# Nanobody edits against a DUF2442 domain-containing protein

The target is a DUF2442 domain-containing protein from Phormidesmis: MLATKPITTLIESVSYEAKGRCFEISLDNGSKLLVPVDLLVMELWEDGQLKAVPRPTDAQLSTVQVWSGGRSIDIDCIKQNFGLEQLLRAVAS

The starting nanobody, numbered sequentially rather than by an antibody scheme, is: QVQLQESGGGLVQTGGSLRLSCKASGRTSDVDIMAWSRQAPGKQREFVASILLSDGSTYYSGSVKGRFTVSRDNAKETVYLQMNDLKPEDSAVYYCAAEGYWYYPGTLLYLIYWGRGTQVTVSS

Computed backbone of the complex, before any changes:
């Protein structure tokens, strides 16, 4: 399956909701996702290894923005990106 | 490991055109998307345009739609950004990006490789 275009729905908007420490994501099909940050694996690839990212602050998480035409969200200051398929899998587990 | 080399930036008058190029090298077989972003001083980096390498489909931010065109040359692993009808607010460092998914046991990672950027300055 790992198709190069696994889903057709795109992200329209994202915001960080500090009270619940979650991302609120609106999709172009009218659906919304509420994704707790703690369900997301935050790692950096360095020197051939995955290394843990320090727990991000509310200020860092609030910089989240829609990326890649709605295929992902991006948090540039901590070098973290989450594709829509990745986000869906996190909440479905 | 993907390396990206941008070129084509420069100074241009309002209403003018520029064409940016980005050549990808290294482990490019895992790249799903080539994209352009930009960052003006004091502003957050913003998405500009992307192209899905599997079928050539494109996506544009609202601020550039109708003026900018992203395209690619599969033989050279090069992506282009044709910028027409340029405005002072288009002035920024433009970055090329190579993006893709990696399956990792127990999780799915989305990785982005960035270029060094090329300056575009639009004078009034």
């Amino acid at each position: 399956m790992l198709a190069t275009k696994p889903i057709t729905t795109l992200i329209e908007s994202v915001s960080y909701e500090a009270k619940g420490r979650c991302f609120e994501i609106s999709l172009d099909n009218g659906s919304k996702l509420l994704v707790p940050v703690d369900l997301l694996v935050m790692e950096l690839w360095e020197d051939g290894q995955l290394k843990a990212v320090p727990r991000p602050t509310d200020a860092q998480l609030s910089t989240v923005q829609v990326w890649s035409g709605g295929r992902s969200i991006d948090i540039d200051c901590i070098k973290q990106n989450f594709g829509l398929e990745q986000l869906l899998r996190a909440v479905a587990s | 490991q993907v390396q990206l080399q941008e070129s084509g930036g420069g100074l241009v008058q309002t209403g003018g055109s520029l064409r940016l190029s980005c050549k990808a090298s290294g482990r490019t077989s895992d790249v799903d998307i080539m994209a352009w972003s930009r960052q003006a001083p004091g502003k957050q980096r913003e998405f500009v345009a992307s192209i899905l390498l599997s079928d050539g489909s494109t996506y544009y931010s609202g601020s550039v739609k109708g003026r900018f065109t992203v395209s690619r040359d599969n033989a050279k692993e090069t992506v282009y950004l044709q910028m027409n009808d340029l405005k002072p607010e288009d002035s920024a460092v433009y970055y090329c990006a190579a993006e893709g998914y990696w399956y990792y046991p127990g999780t799915l990672l989305y990785l982005i490789y960035w270029g060094r950027g090329t300056q575009v300055t639009v004078s009034s």

None of these binders has been made or assayed, so every structure and outcome here is a prediction.

1. The first mutant is Y59L/Y110I. The binder's Tyr59, in CDR2, rests against target Leu10 and Gly69, while Tyr110, in CDR3, lies across target Ser72, Asn81, Phe82 and Gly83. The mutant comes out behind the starting design in the prediction. It has no reliable placement on the target. Smaller aliphatic side chains may cover less surface than the rings, but either edit could be responsible.

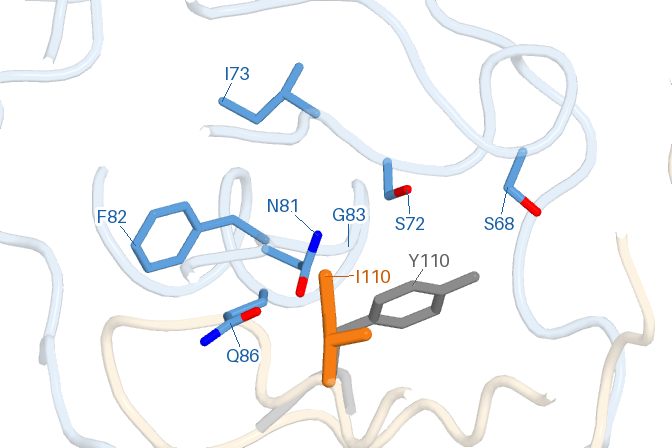
Y110I laid onto the earlier design's pose near target Ser72, Asn81, Phe82 and Gly83, with the old side chain gray, the new one orange and target residues blue. Each close-up shows one of several predicted models, with close polar atoms joined by dashes; the text goes by what most predictions agree on, which may be fewer bonds.

2. S57G removes a CDR2 side chain that only grazes target Arg71. Predicted binding is essentially unchanged, and the starting design remains the running best. Gly57 makes no lasting contact, suggesting that the serine contributes little.

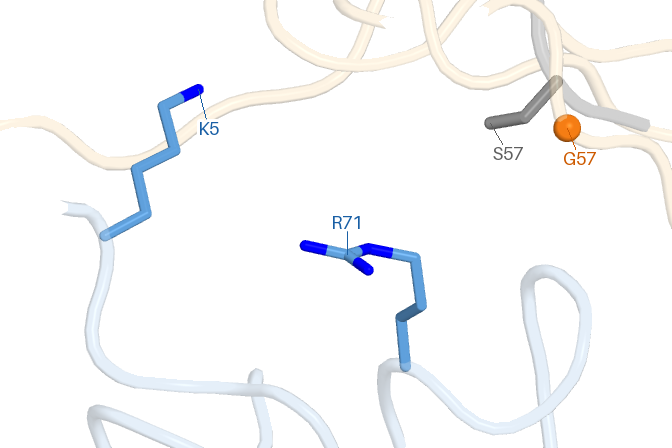
S57G, with target Lys5 and Arg71.

3. L109R puts a positive charge in CDR3, where the leucine leans on target Leu50. This mutant comes out ahead in the prediction and becomes the running best. Arg109 forms a salt bridge with target Glu43, while the binder's Tyr110 loses touch with target Phe82. The charge pairing probably outweighs the hydrophobic contacts given up.

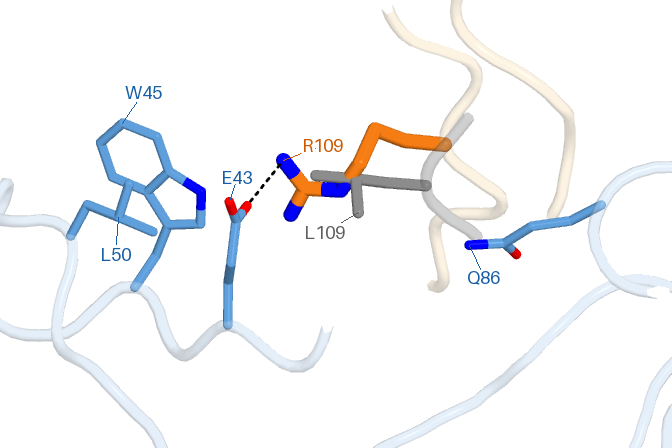
L109R, with target Glu43, Trp45, Leu50 and Gln86.

4. Y59W/L108W enlarges two binder residues: Tyr59, against target Gly69, and CDR3's Leu108, against target Glu85 and Arg89. Predicted binding is weaker than for the running best. Trp59 keeps the Gly69 contact, but Trp108 touches target Met1 and Arg89, leaving Glu85. The binder's Tyr101 shifts a hydrogen bond from the backbone of target Leu84 to that of Gln86, and its Arg45 comes near the like-charged target Lys79. These rearrangements may be costly, though neither edit is isolated.

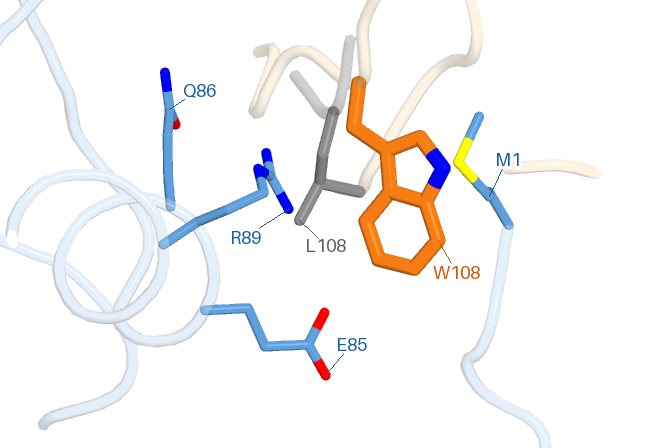
L108W, with target Met1, Glu85, Gln86 and Arg89.

5. Y59W/L111R pairs the same edit beside target Gly69 with one at CDR3's Leu111, which has no consistent target contact. The mutant is superior by the score, so both edits join the running best. Trp59 still sits on Gly69, the binder's Phe47 loses its contact there, and Arg111 does not engage the target. The contacts do not explain the gain or assign it to either edit.

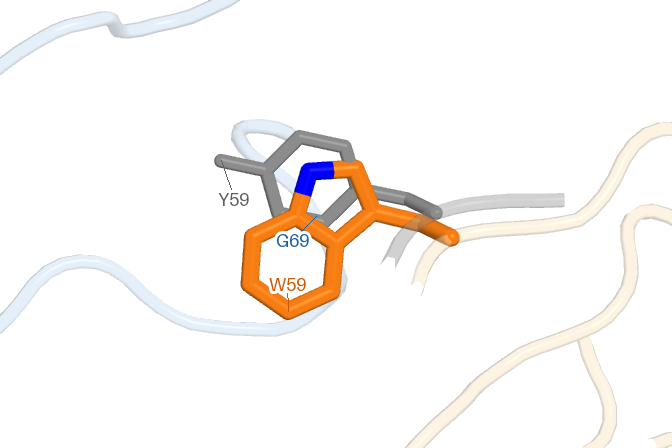
Y59W, with target Gly69.

6. L108W now appears alone, replacing the leucine that lies against target Glu85 and Arg89. It comes out far behind in the prediction. Trp108 holds neither partner, and new contacts from binder Arg109 to target Glu43 and from binder Tyr110 to target Phe82 do not compensate. In this version of the loop, the large indole apparently cannot settle where leucine does.

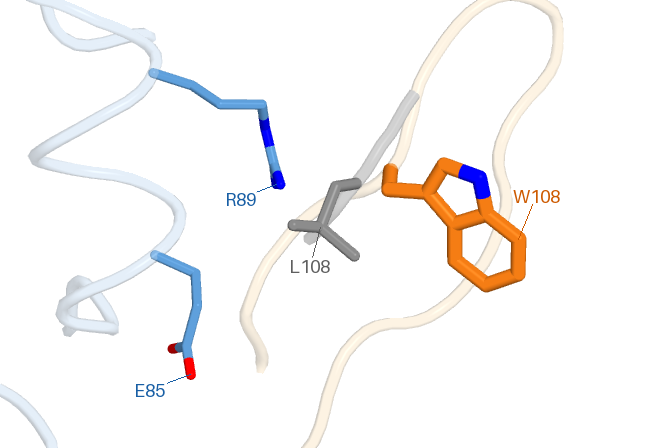
L108W, with target Glu85 and Arg89.

7. Y110R replaces the ring covering target Ser72, Asn81 and Gly83 with a flexible, charged chain. The mutant is inferior by the score. Arg110 merely brushes those residues and target Gln86. The binder's Tyr101 also loses its contact with target Gly83 and its hydrogen bonds to the backbone of Leu84 and Glu85. Despite added contacts outside CDR3, the loss suggests that Tyr110 both covers its own patch and helps position Tyr101.

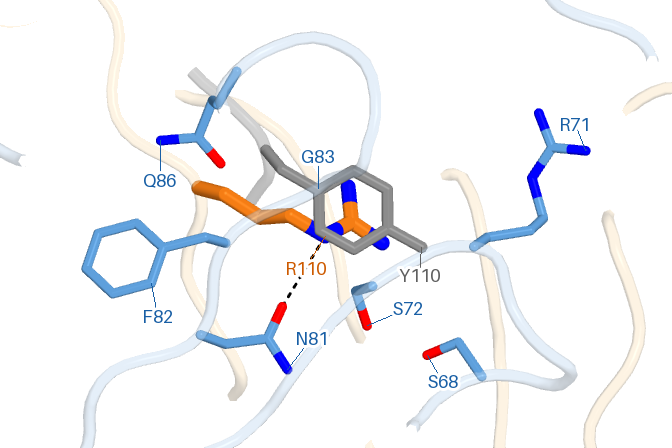
Y110R, with target Ser72, Asn81, Gly83 and Gln86.

8. G56D/W59Y/L108Y changes CDR2's Gly56, which is clear of the target, restores tyrosine beside target Gly69, and replaces the leucine touching target Glu85 and Arg89. Predicted binding is weaker. Asp56 finds no partner, Tyr59 keeps Gly69, and Tyr108 makes no stable contact. Binder Gln44 and Tyr104 gain contacts with target Gln65 and Trp45, respectively. The lost packing at 108 is a plausible cause, but the edits cannot be separated.

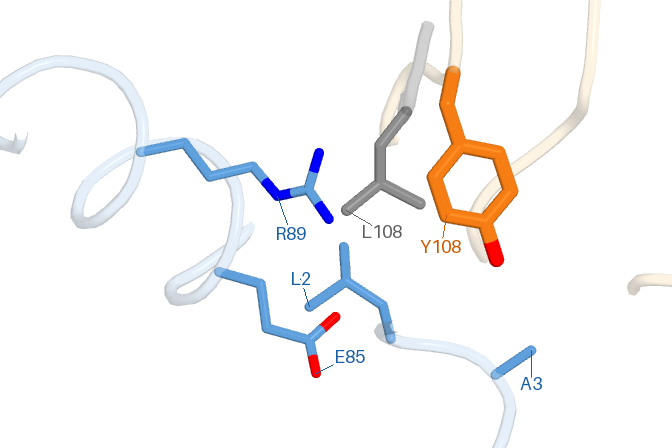
L108Y, with target Leu2, Ala3, Glu85 and Arg89.

9. Y110N/I112D makes two CDR3 positions small and polar. Tyr110 covers target Ser72, Asn81 and Gly83, and Ile112 also rests on Asn81. By the score, this mutant is far inferior. The nanobody adopts a different pose, with neither new residue holding the target. Removing so much nonpolar surface probably undermines the original arrangement.

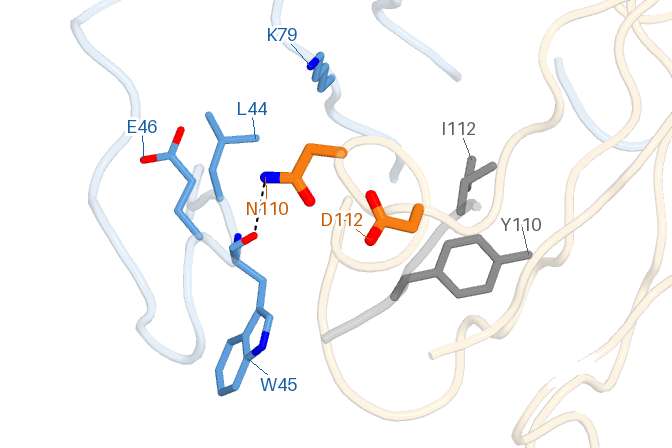
Y110N/I112D, with the old binder laid onto the new pose and target Leu44, Trp45, Glu46 and Lys79 drawn.

10. I33W enlarges the CDR1 residue that sits against target Arg71. The mutant falls behind in the prediction. Trp33 still touches Arg71, binder Ser50 and Trp59 gain contacts with it, and binder Leu52 loses one. Tryptophan often stacks well against arginine, and these contacts offer no clear reason for the setback.

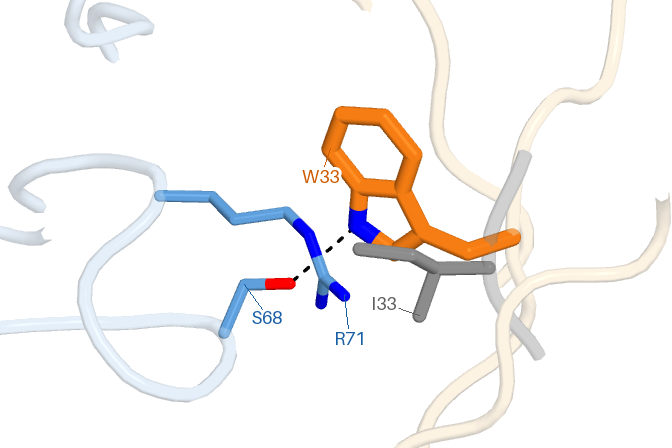
I33W, with target Ser68 and Arg71.

11. Y101R replaces a CDR3 tyrosine that lies against target Gly83 and Glu85 and hydrogen-bonds to the backbone of Leu84 and Glu85. Predicted binding is much weaker. Arg101 forms a salt bridge with Glu85, but gives up the tyrosine's contacts and sits near the positive target Arg71. The salt bridge seems a poor exchange for close packing and backbone hydrogen bonds, especially with a like charge nearby.

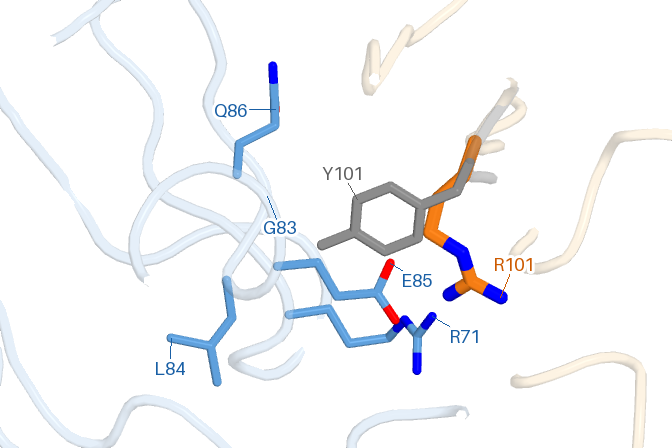
Y101R, with target Arg71, Gly83, Leu84 and Glu85.

12. T58P alters a CDR2 residue with no regular target contact. The mutant comes out ahead in the prediction and takes over as the running best. Pro58 also stays off the target. Binder Phe47 regains target Gly69 and binder Arg109 adds packing against target Glu43, while binder Leu52 slips from target Arg71. Proline restricts the backbone, so the benefit may come indirectly through the shape of CDR2.

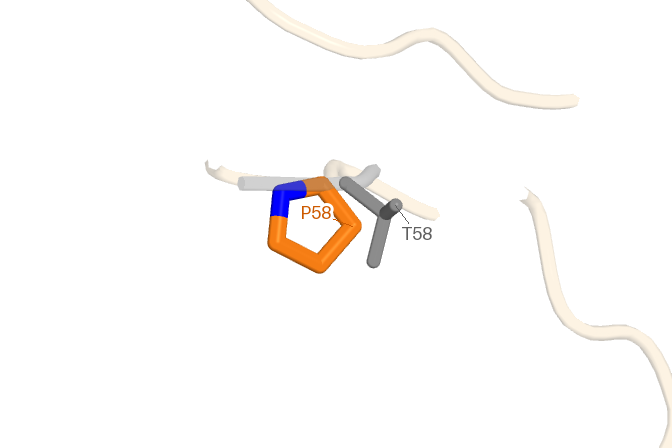
T58P, with no target residue close enough to draw.

13. R109A/I112H removes the arginine paired with target Glu43 and changes the isoleucine resting on target Asn81. Predicted binding is far weaker. Ala109 has no partner, although His112 touches target Trp67 and hydrogen-bonds to Asn81. Binder Tyr101 loses target Gly83 and its bond to the Leu84 backbone, and binder Leu108 loses target Glu85. The missing arginine and loosened loop probably outweigh the histidine's contacts, though the share of each edit is unknown.

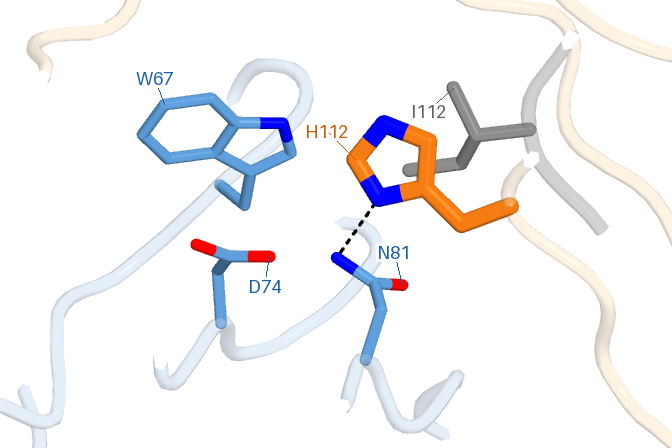
I112H, with target Trp67, Asp74 and Asn81.

14. L52F/Y101F/Y110K changes CDR2's Leu52, which skims target Arg71, and two CDR3 tyrosines. Tyr101 bonds to the backbone of target Leu84 and Glu85, and Tyr110 now covers target Ser68, Ser72 and Gly83. The mutant lands far behind in the prediction, with no dependable pose. Phenylalanine lacks tyrosine's hydrogen-bonding hydroxyl and lysine lacks its ring. Both losses could matter, and a role for L52F cannot be excluded.

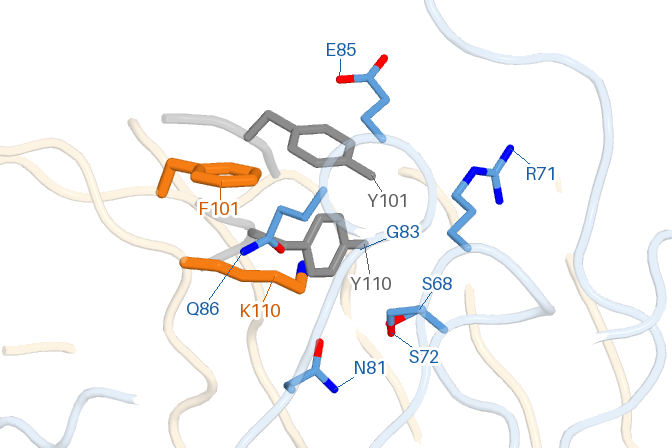
Y110K and Y101F, with target Ser68, Ser72, Gly83 and Glu85.

15. Y110I, on its own, replaces the ring over target Ser68, Ser72 and Gly83. It is far inferior by the score, and the nanobody cannot be placed with confidence. Hydrophobicity alone therefore seems insufficient here: a short, branched side chain probably cannot match a flat ring over these small residues. This edit may also account for the first mutant's result.

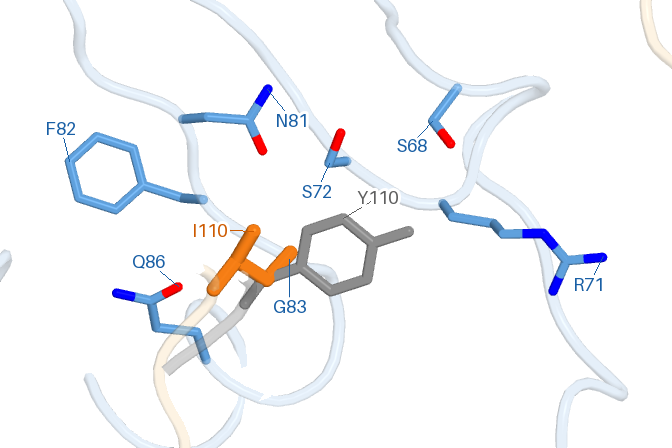
Y110I, with target Ser68, Ser72, Asn81 and Gly83.

16. Y103D/T107S/L108W changes three CDR3 residues. Tyr103 only brushes target Arg89, Thr107 has no settled contact, and Leu108 lies against target Glu85 and Arg89. Predicted binding is stronger, and all three edits enter the running best. Asp103 stays off the target, Ser107 hydrogen-bonds to target Glu43, and Trp108 spreads across target Glu85, Gln86 and Arg89. Binder Pro105 meets target Trp45, while binder Arg109 trades its salt bridge for a hydrogen bond to the backbone of target Asn81. Since L108W alone was unfavorable in mutant 6, the accompanying edits, or the Pro58 added since, may let the indole fit. No single edit can take the credit.

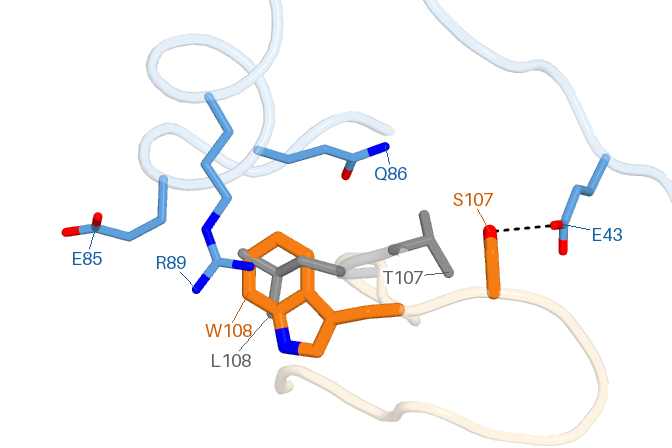
L108W and T107S, with target Glu43, Glu85, Gln86 and Arg89.

17. Y101T shortens the residue that touches target Gly83 and Glu85 and bonds to the backbone of Leu84 and Glu85. The mutant comes out far behind in the prediction, without a trustworthy pose. Threonine keeps a hydroxyl, but probably lacks the reach and flat surface needed to reproduce those contacts.

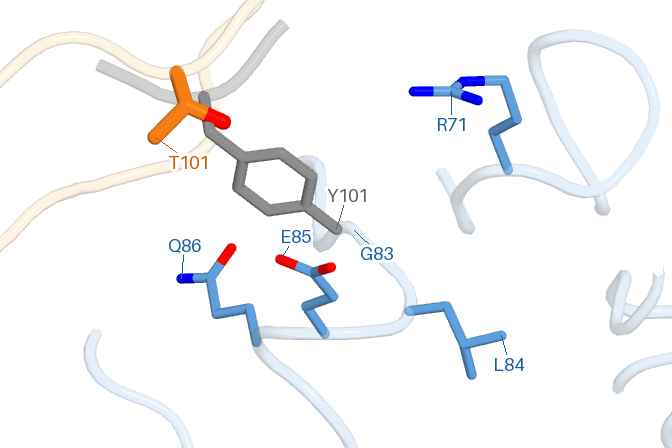
Y101T, with target Arg71, Gly83, Leu84 and Glu85.

18. G56D/Y104D introduces negative charges at CDR2 and CDR3 positions that make no sustained target contact. The mutant is about level by the score, and the running best stands. Neither aspartate engages the target, which probably explains the lack of effect.

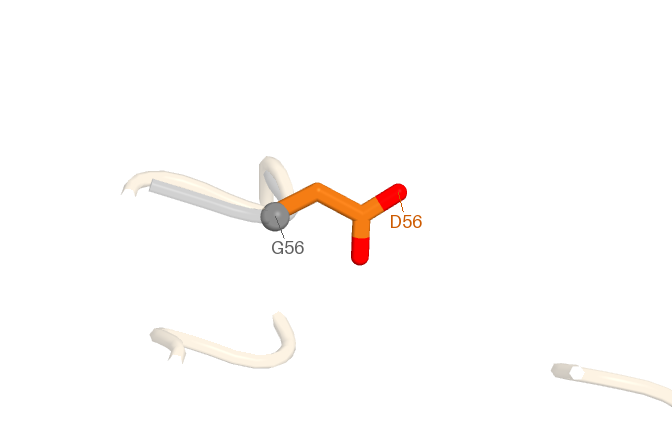
G56D, with no target residue near enough to show.

The best design overall is mutant 16, which carries T58P/Y59W/Y103D/T107S/L108W/L109R/L111R and has a confidently modelled interface. Its predicted binding is far stronger than that of the starting design.

Its sequence is: QVQLQESGGGLVQTGGSLRLSCKASGRTSDVDIMAWSRQAPGKQREFVASILLSDGSPWYSGSVKGRFTVSRDNAKETVYLQMNDLKPEDSAVYYCAAEGYWDYPGSWRYRIYWGRGTQVTVSS

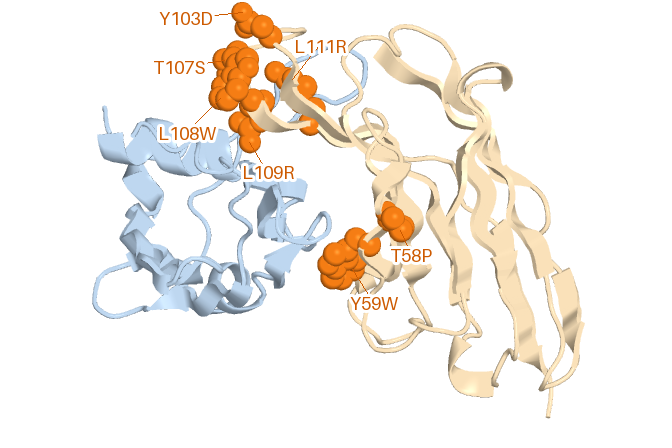
The whole final complex, with the target pale blue, the binder pale orange and side chains that differ from the start as orange spheres.

The predictions most clearly favor keeping tyrosine at binder positions 101 and 110. Tyr101 rests on target Gly83 and Glu85 and bonds to the backbone of Leu84 and Glu85. Tyr110 covers target Ser68, Ser72 and Gly83 and hydrogen-bonds to Ser68. Every mutant that replaces either one falls behind.

Near target Glu43, the predictions favor hydrogen-bond donors and positive charge. In the final model, binder Ser107 bonds to it and binder Arg111 supplies the salt bridge, while binder Arg109 bonds to the backbone of target Val41 and Asn81. Position 108 appears to need a nonpolar side chain seated against target Glu85 and Arg89: leucine serves, and tryptophan does so only in the final combination.

Outside CDR3, the predictions favor Pro58 and prefer isoleucine to tryptophan at position 33, beside target Arg71. Binder Trp59 covers target Gly69, though its own benefit is never isolated. Binder Ile112 rests on target Asn81 and is replaced only in unfavorable pairs. The framework's Ser37, Arg45, Phe47 and Trp114 surround target Trp67, and binder Glu99 bonds to target Ser68, but these positions are untested.

The predictions argue against trading either key tyrosine for a charged or smaller side chain, even to gain a salt bridge, and against adding bulk that the surrounding loop cannot seat.